Scientist: The starting nanobody is QVQLQESGGGLVQAGGSLRLSCTTSGFTSSIYAISWFRQAPGEEREFVGAISLSRGTTDYADSVKGRFTISRDNAKNTFYLQMNSLKTEDTAVYYCAKGLNGGEARDPEFIEYWGQGTQVTVSS
Its target, a toxin from Alphaproteobacteria, is MIEIRFSNAAENDLAQIDTYSVSTFGNAVAADYMGGFTGAFRKLRDFPEAGRAMPALGRGIRYLSYRQHGIVYQFTGDDLLIVRIIHHAMDARRAVKQVKP

Backbone model:
């Protein structure tokens, strides 16, 4: 089974999205939105090539859209790493470059 | 090195109380949620409860609701599980766990870090 891992940057991205969602829309809306991220991560583990390939961003980099955000992840061999979670307006190249290896 | 360290387990009579502690260290990302699970011999790990700091909420398994309370030290590096009105069925190894920020607390699938566990034994 593919083991999914999360970068520190992606963990912080999720925390910021959760915090923003709670403060703006309340707990129920935030829980629903963040629950959808969990569903998206399960989809990637089952179908790691479901996201669009973005090789210009690095070896194995892919992008899967979820509502107002995109999941930038890397799939190489059997390793699946969630690199960043960015708002659709954010530059994916810049967001990926900010992740410390 | 990331670590979760449970303490406070032991033997207690049914009807009694016990408080478990979970000390966190080595995390470089923010911790917004901590979960407690338990495992009795021959059973799968069972969700006990969780605290979400981003949402300011707690969530509990039906089997412990009203008897167990999760809280946090103001220093933000220690979490507690207060267990009251203990039953023999509560006998298990108790684990604290750090799951994905904003993730599903009840499903161990996205738990990133587990503590070593502390034994709780409730005698009749």
């Amino acid at each position: 089974m593919i083991e999914i891992r999360f970068s520190n940057a992606a963990e912080n991205d999720l925390a910021q999205i959760d915090t923003y969602s709670v403060s703006t829309f309340g707990n129920a809306v935030a829980a629903d939105y963040m629950g959808g991220f969990t569903g998206a991560f399960r989809k990637l583990r089952d179908f790691p090539e479901a996201g669009r390939a973005m090789p210009a961003l690095g070896r194995g980099i892919r992008y899967l859209s979820y509502r107002q955000h995109g999941i930038v992840y890397q799939f190489t061999g059997d390793d699946l790493l969630i690199v960043r979670i960015i708002h659709h307006a954010m530059d994916a190249r810049r967001a990926v470059k900010q992740v410390k290896p | 090195q990331v670590q979760l360290q449970e303490s406070g387990g032991g033997l207690v009579q049914a009807g009694g109380s016990l408080r478990l502690s979970c000390t966190t260290s080595g995390f470089t990302s923010s911790i917004y949620a901590i979960s407690w699970f338990r495992q009795a011999p021959g059973e799968e790990r069972e969700f006990v409860g969780a605290i979400s700091l981003s949402r300011g909420t707690t969530d509990y398994a039906d089997s412990v609701k009203g008897r167990f309370t999760i809280s946090r030290d103001n220093a933000k590096n220690t979490f507690y599980l207060q267990m009251n009105s203990l039953k023999t069925e509560d006998t298990a190894v108790y684990y604290c766990a750090k799951g994905l920020n904003g993730g599903e607390a009840r499903d161990p699938e996205f738990i990133e870090y587990w503590g070593q566990g502390t034994q709780v034994t409730v005698s009749s």
How does the binder sit?

Colleague: Numbering each chain sequentially, its CDR3 residues L100 and F110 cover a hydrophobic patch around target F6 and F41. Acidic CDR3 residues pair with target R42 and R45, while binder K98 and R55 pair with target E11 and D18, respectively. All structures and outcomes come from comparing computed models, not from measurement.

Scientist: What do S to R at position 29, G to K at 102 and D to R at 107 do to the strength of the complex?

Colleague: They are predicted to weaken it. Binder S29 lay against target N8, and D107 paired with target R42. The variant has no reliable placement. Repulsion from target R42 is plausible, but no change is isolated.

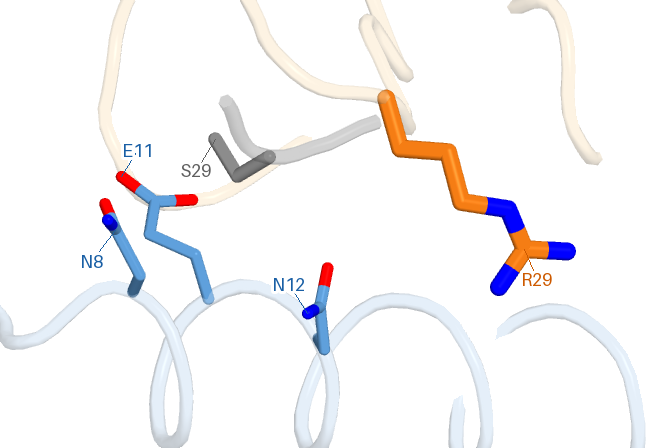
S to R at 29, overlaid on the earlier pose, with the old side chain gray, the new orange, and target N8, E11 and N12 blue. These views use one predicted model apiece and draw its polar contacts as dashes; the text goes by what most predictions agree on, which may be fewer bonds.

Scientist: Are I to S at 31, N to P at 101 and F to D at 110 favourable or unfavourable?

Colleague: Favourable in the prediction, and all three carry forward. The binder shifts. Position 101 trades hydrogen bonds with target E11 for packing against target F6, L14 and F41, plus a backbone hydrogen bond to target T38. Position 110 leaves the hydrophobic patch and forms a salt bridge with target R42, while S31 meets target L14 and A15. Proline's nonpolar ring seems to take over part of phenylalanine's job, though the credit belongs to the set.

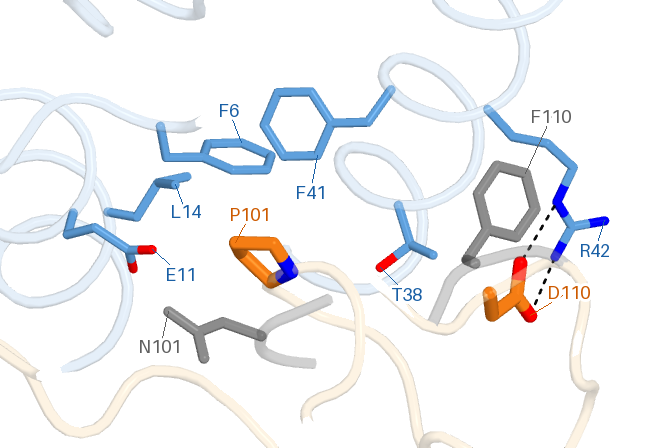
N to P at 101 and F to D at 110, with the old binder overlaid on the new pose, near target F6, F41 and R42.

Scientist: Is G to H at 103 an upgrade or a downgrade?

Colleague: A predicted downgrade. Glycine's backbone hydrogen-bonded to target T38, and with histidine the docking becomes uncertain. The ring may be too bulky so near the helix.

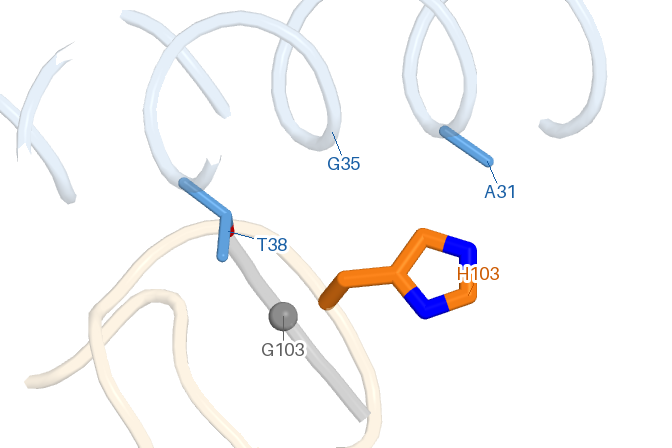
G to H at 103, near target A31, G35 and T38.

Scientist: Do S to K at 29 and G to H at 102 make the binder less effective?

Colleague: Yes, as modelled. Lysine only grazes target E11, where serine packed. Histidine reaches target D18 and M34 but loses glycine's backbone bond to target T38, and binder R55 loses its salt bridge. The new contacts apparently cannot repay those losses.

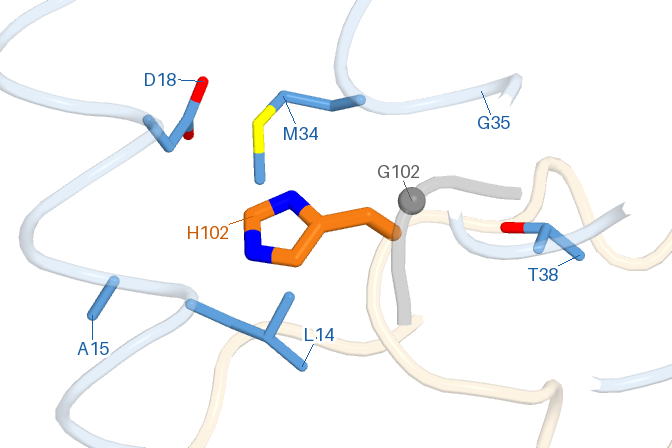
G to H at 102, near target D18, M34 and T38.

Scientist: Tell me what L to I at 100, P to L at 101 and E to A at 109 do to affinity.

Colleague: They sharply lower predicted affinity, leaving no dependable pose. Binder L100 and P101 both rested on target F6, and E109's backbone bonded to target R45. The replacements are nonpolar, so hydrophobicity alone seems insufficient.

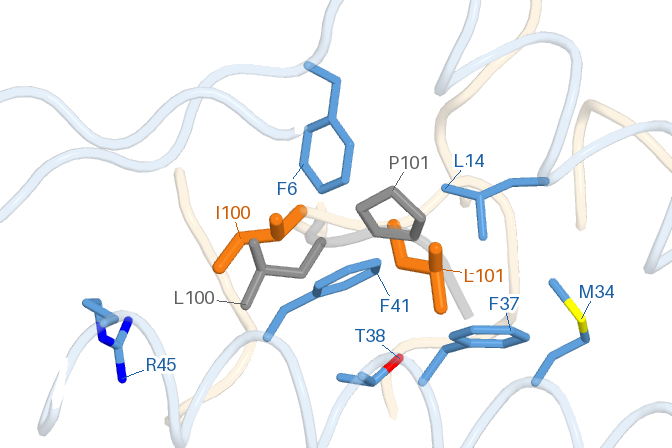
P to L at 101 and L to I at 100, near target F6, L14 and F41.

Scientist: With P to R at 101, E to N at 112 and Y to F at 113, how would the binder fare?

Colleague: Likely far worse than the best design so far, with no clear placement. Binder E112 lay against target F6, while Y113 only brushed target R5. Putting a charge into proline's hydrophobic site is a plausible cause.

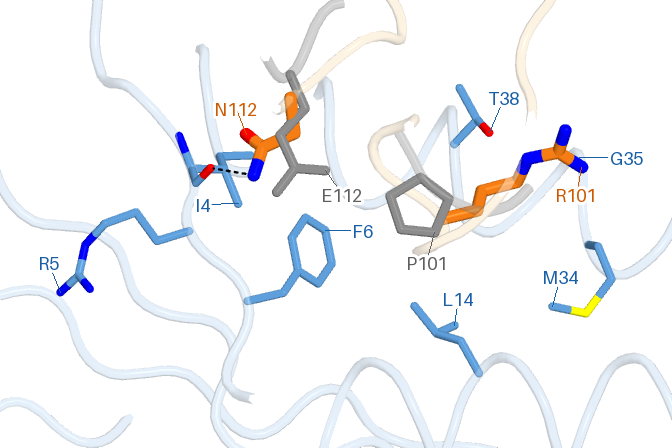
P to R at 101 and E to N at 112, near target F6 and L14.

Scientist: What do T to N at 28, L to I at 100 and Y to N at 113 do to the complex?

Colleague: They greatly weaken it in the prediction, and its arrangement is unresolved. Binder T28 touched target N8, and L100 touched target F6 and T38. Isoleucine branches nearer the backbone and may fit poorly, but it never appears alone.

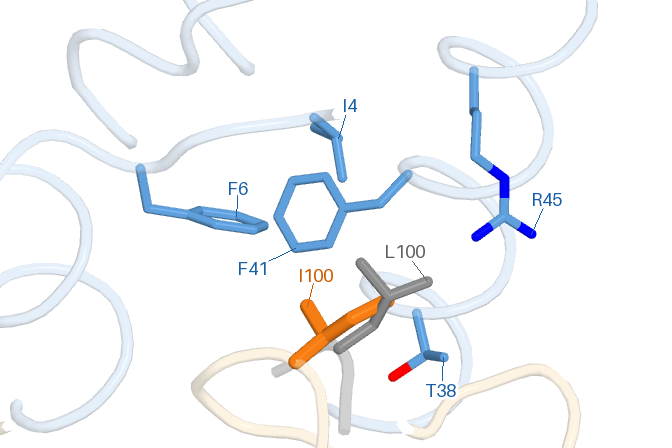
L to I at 100, near target F6, T38 and F41.

Scientist: Is D to Q at 110 favourable or unfavourable?

Colleague: Strongly unfavourable for predicted binding. Aspartate paired with target R42, and neutral glutamine cannot make that salt bridge, which may explain why no convincing pose emerges.

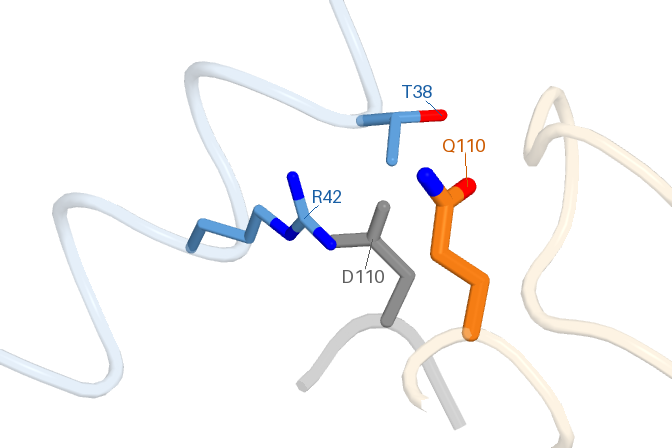
D to Q at 110, near target T38 and R42.

Scientist: Is P to M at 101 an upgrade or a downgrade?

Colleague: A large predicted downgrade. Proline nestled against target F6, L14 and F41, whereas this variant cannot be placed reliably. Methionine is hydrophobic too, so proline's compact shape or backbone rigidity probably matters.

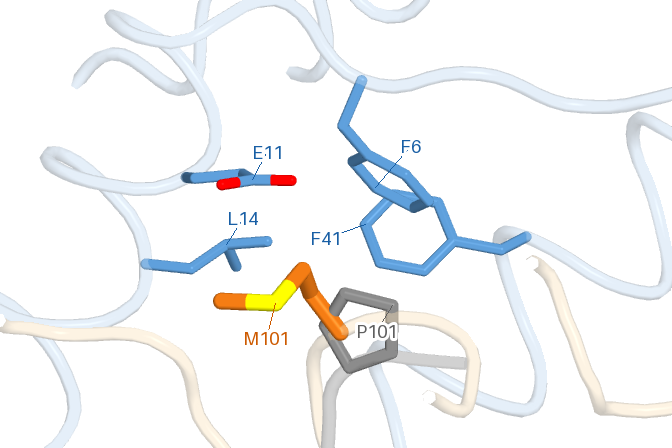
P to M at 101, near target F6, L14 and F41.

Scientist: Do G to S at 103 and E to L at 112 make the binder less effective?

Colleague: No, more effective in the model, and both carry forward. Serine keeps the backbone bond to target T38 and adds packing there. Leucine contacts target F6 as glutamate did, but an uncharged side chain should suit that aromatic ring better. Either change could be responsible.

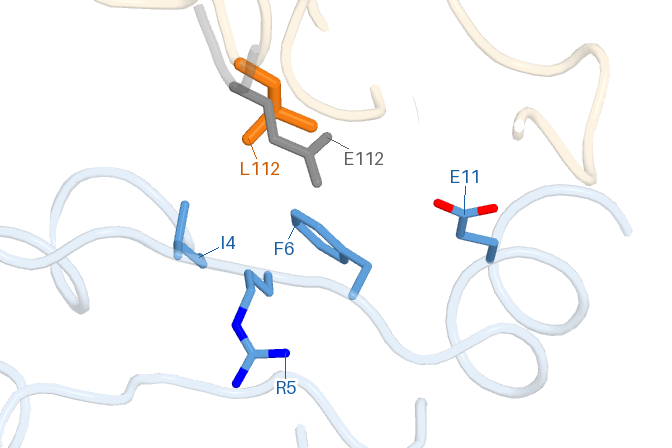
E to L at 112, near target I4, F6 and E11.

Scientist: Tell me what S to I at 31 does to affinity.

Colleague: It greatly raises predicted affinity, so this return to the starting residue is kept. Serine by now only skimmed target A15 and D18, while isoleucine lies against target E11, L14 and A15, probably filling space along the helix. Binder L112 also reaches target I4, and I111 gains a backbone bond to target R45, although S54 loses its hydrogen bond to target D18.

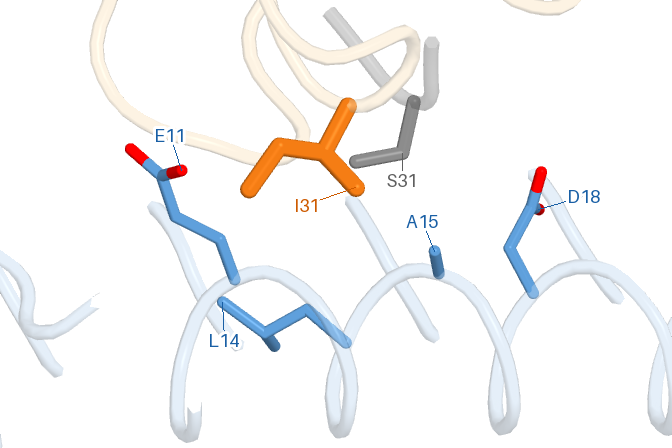
S to I at 31, near target E11, L14 and A15.

Scientist: How would the binder fare with E to H at 109?

Colleague: Likely on par with the best design so far, so glutamate stays. Both residues bond to target R45 through the backbone, which may make the side chain less important.

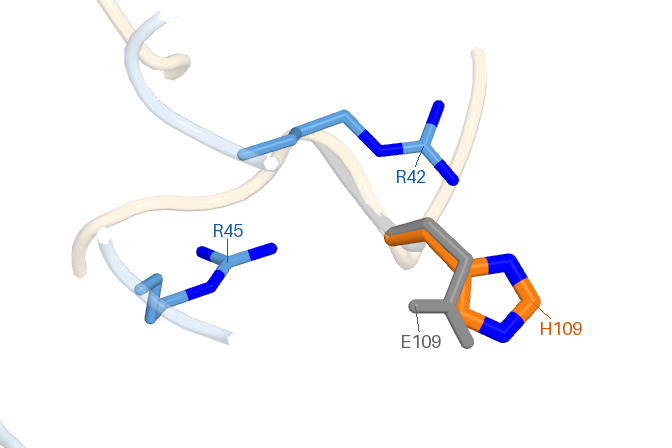
E to H at 109, near target R42 and R45.

Scientist: What do Y to K at 32, P to S at 101 and S to Y at 103 do to the complex?

Colleague: They are expected to weaken it severely, and no trustworthy pose remains. Binder Y32 hydrogen-bonded to target E11, P101 covered the hydrophobic patch, and S103 sat against target T38. Losing proline is a likely contributor, though the other changes may also hurt.

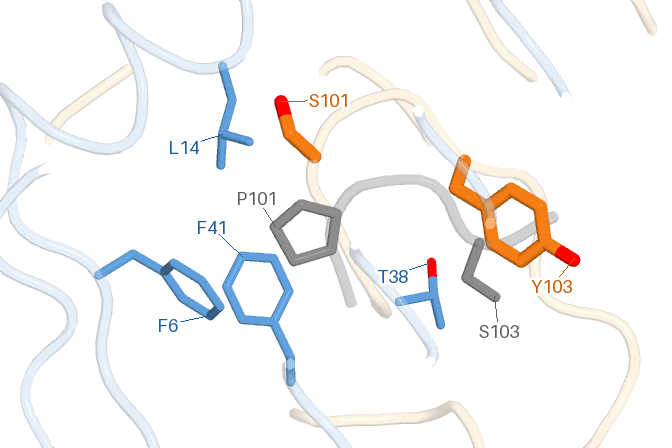
P to S at 101 and S to Y at 103, overlaid on the earlier pose, near target F6, L14, T38 and F41.

Scientist: Is D to G at 110 favourable or unfavourable?

Colleague: Strongly unfavourable, as computed. Glycine hardly reaches target R42, giving up the salt bridge and the packing against target T38. Binder G102 also loses its backbone bond, suggesting that aspartate helps seat the loop.

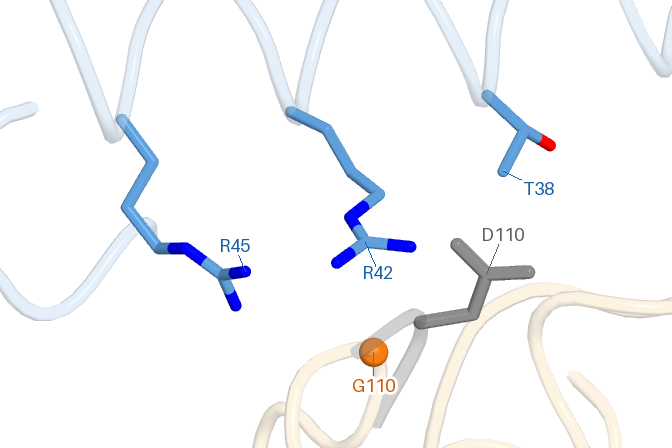
D to G at 110, near target T38, R42 and R45.

Scientist: Is L to I at 112 an upgrade or a downgrade?

Colleague: Neither; a predicted sideways move, and leucine stays. Isoleucine keeps contact with target F6, while binder L100 takes over at target I4, perhaps compensating. Contacts with target T38 and R45 are lost elsewhere without evident cost.

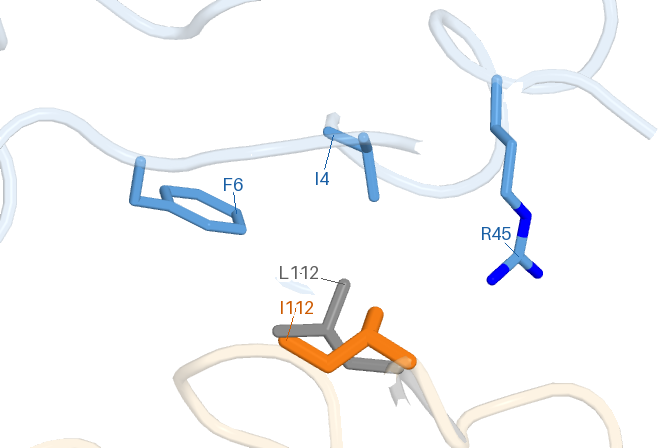
L to I at 112, near target I4, F6 and R45.

Scientist: Does G to L at 102 make the binder less effective?

Colleague: Yes, by prediction. Leucine gains packing against target L14, D18 and M34 but, like histidine, loses the backbone bond to target T38. Glycine may permit a close approach that larger residues prevent.

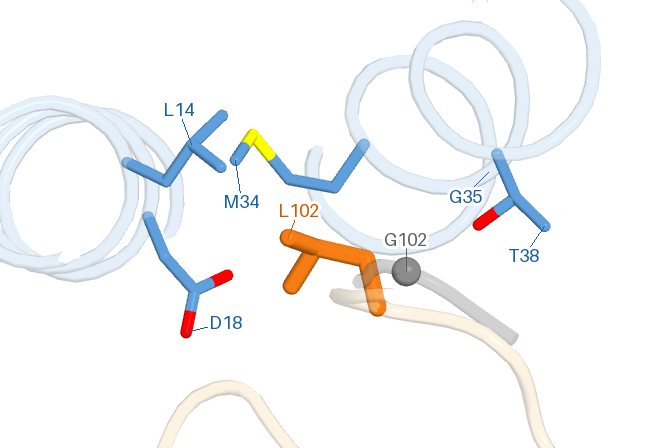
G to L at 102, near target L14, D18, M34 and T38.

Scientist: Tell me what L to D at 100 and D to E at 110 do to affinity.

Colleague: They sharply lower modelled affinity. Position 100 trades packing against target F6, T38 and F41 for a salt bridge with target R45. The longer acid at 110 no longer pairs with target R42, and binder G102, E109 and I111 lose their backbone bonds. The new charge pair seems a poor exchange, though neither change is isolated.

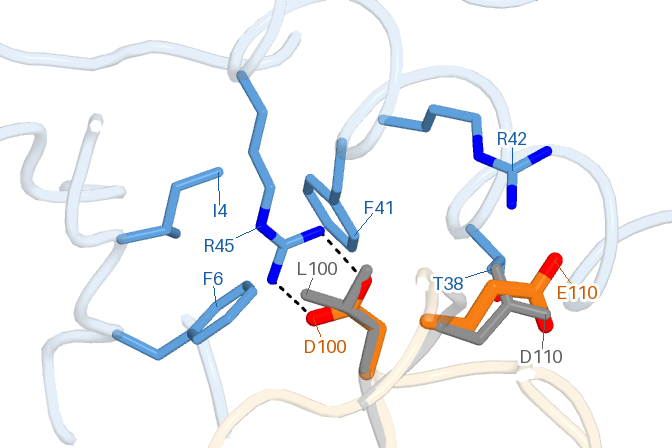
L to D at 100 and D to E at 110, near target F6, T38, R42 and R45.

Scientist: Which design ranks best overall?

Colleague: The one with P101, S103, D110 and L112, and with I31 restored. It has a confidently modelled interface and is predicted to bind far better than the start: QVQLQESGGGLVQAGGSLRLSCTTSGFTSSIYAISWFRQAPGEEREFVGAISLSRGTTDYADSVKGRFTISRDNAKNTFYLQMNSLKTEDTAVYYCAKGLPGSEARDPEDILYWGQGTQVTVSS

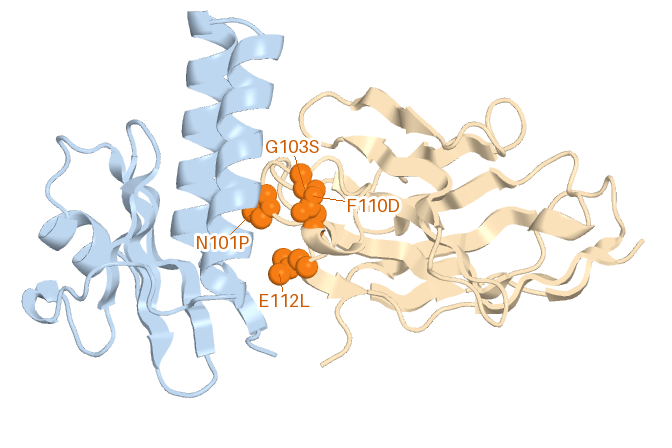
The final complex, with the target pale blue, the binder pale orange and side chains differing from the start as orange spheres.

Scientist: What does this target want from a binder?

Colleague: The predictions favour nonpolar cover for target I4, F6, L14 and F41, supplied by leucine at 100, proline at 101 and leucine or isoleucine at 112. They favour glycine at 102 and a small residue at 103 for backbone bonds to target T38, and aspartate at 110 for target R42. Binder I31 adds valuable helix packing, Y32 and R55 engage target E11 and D18, and the backbone at 109 and 111 holds target R45. They argue against replacing P101 or D110, adding bulk at 102 or 103 and, less certainly, putting charge or isoleucine at 100.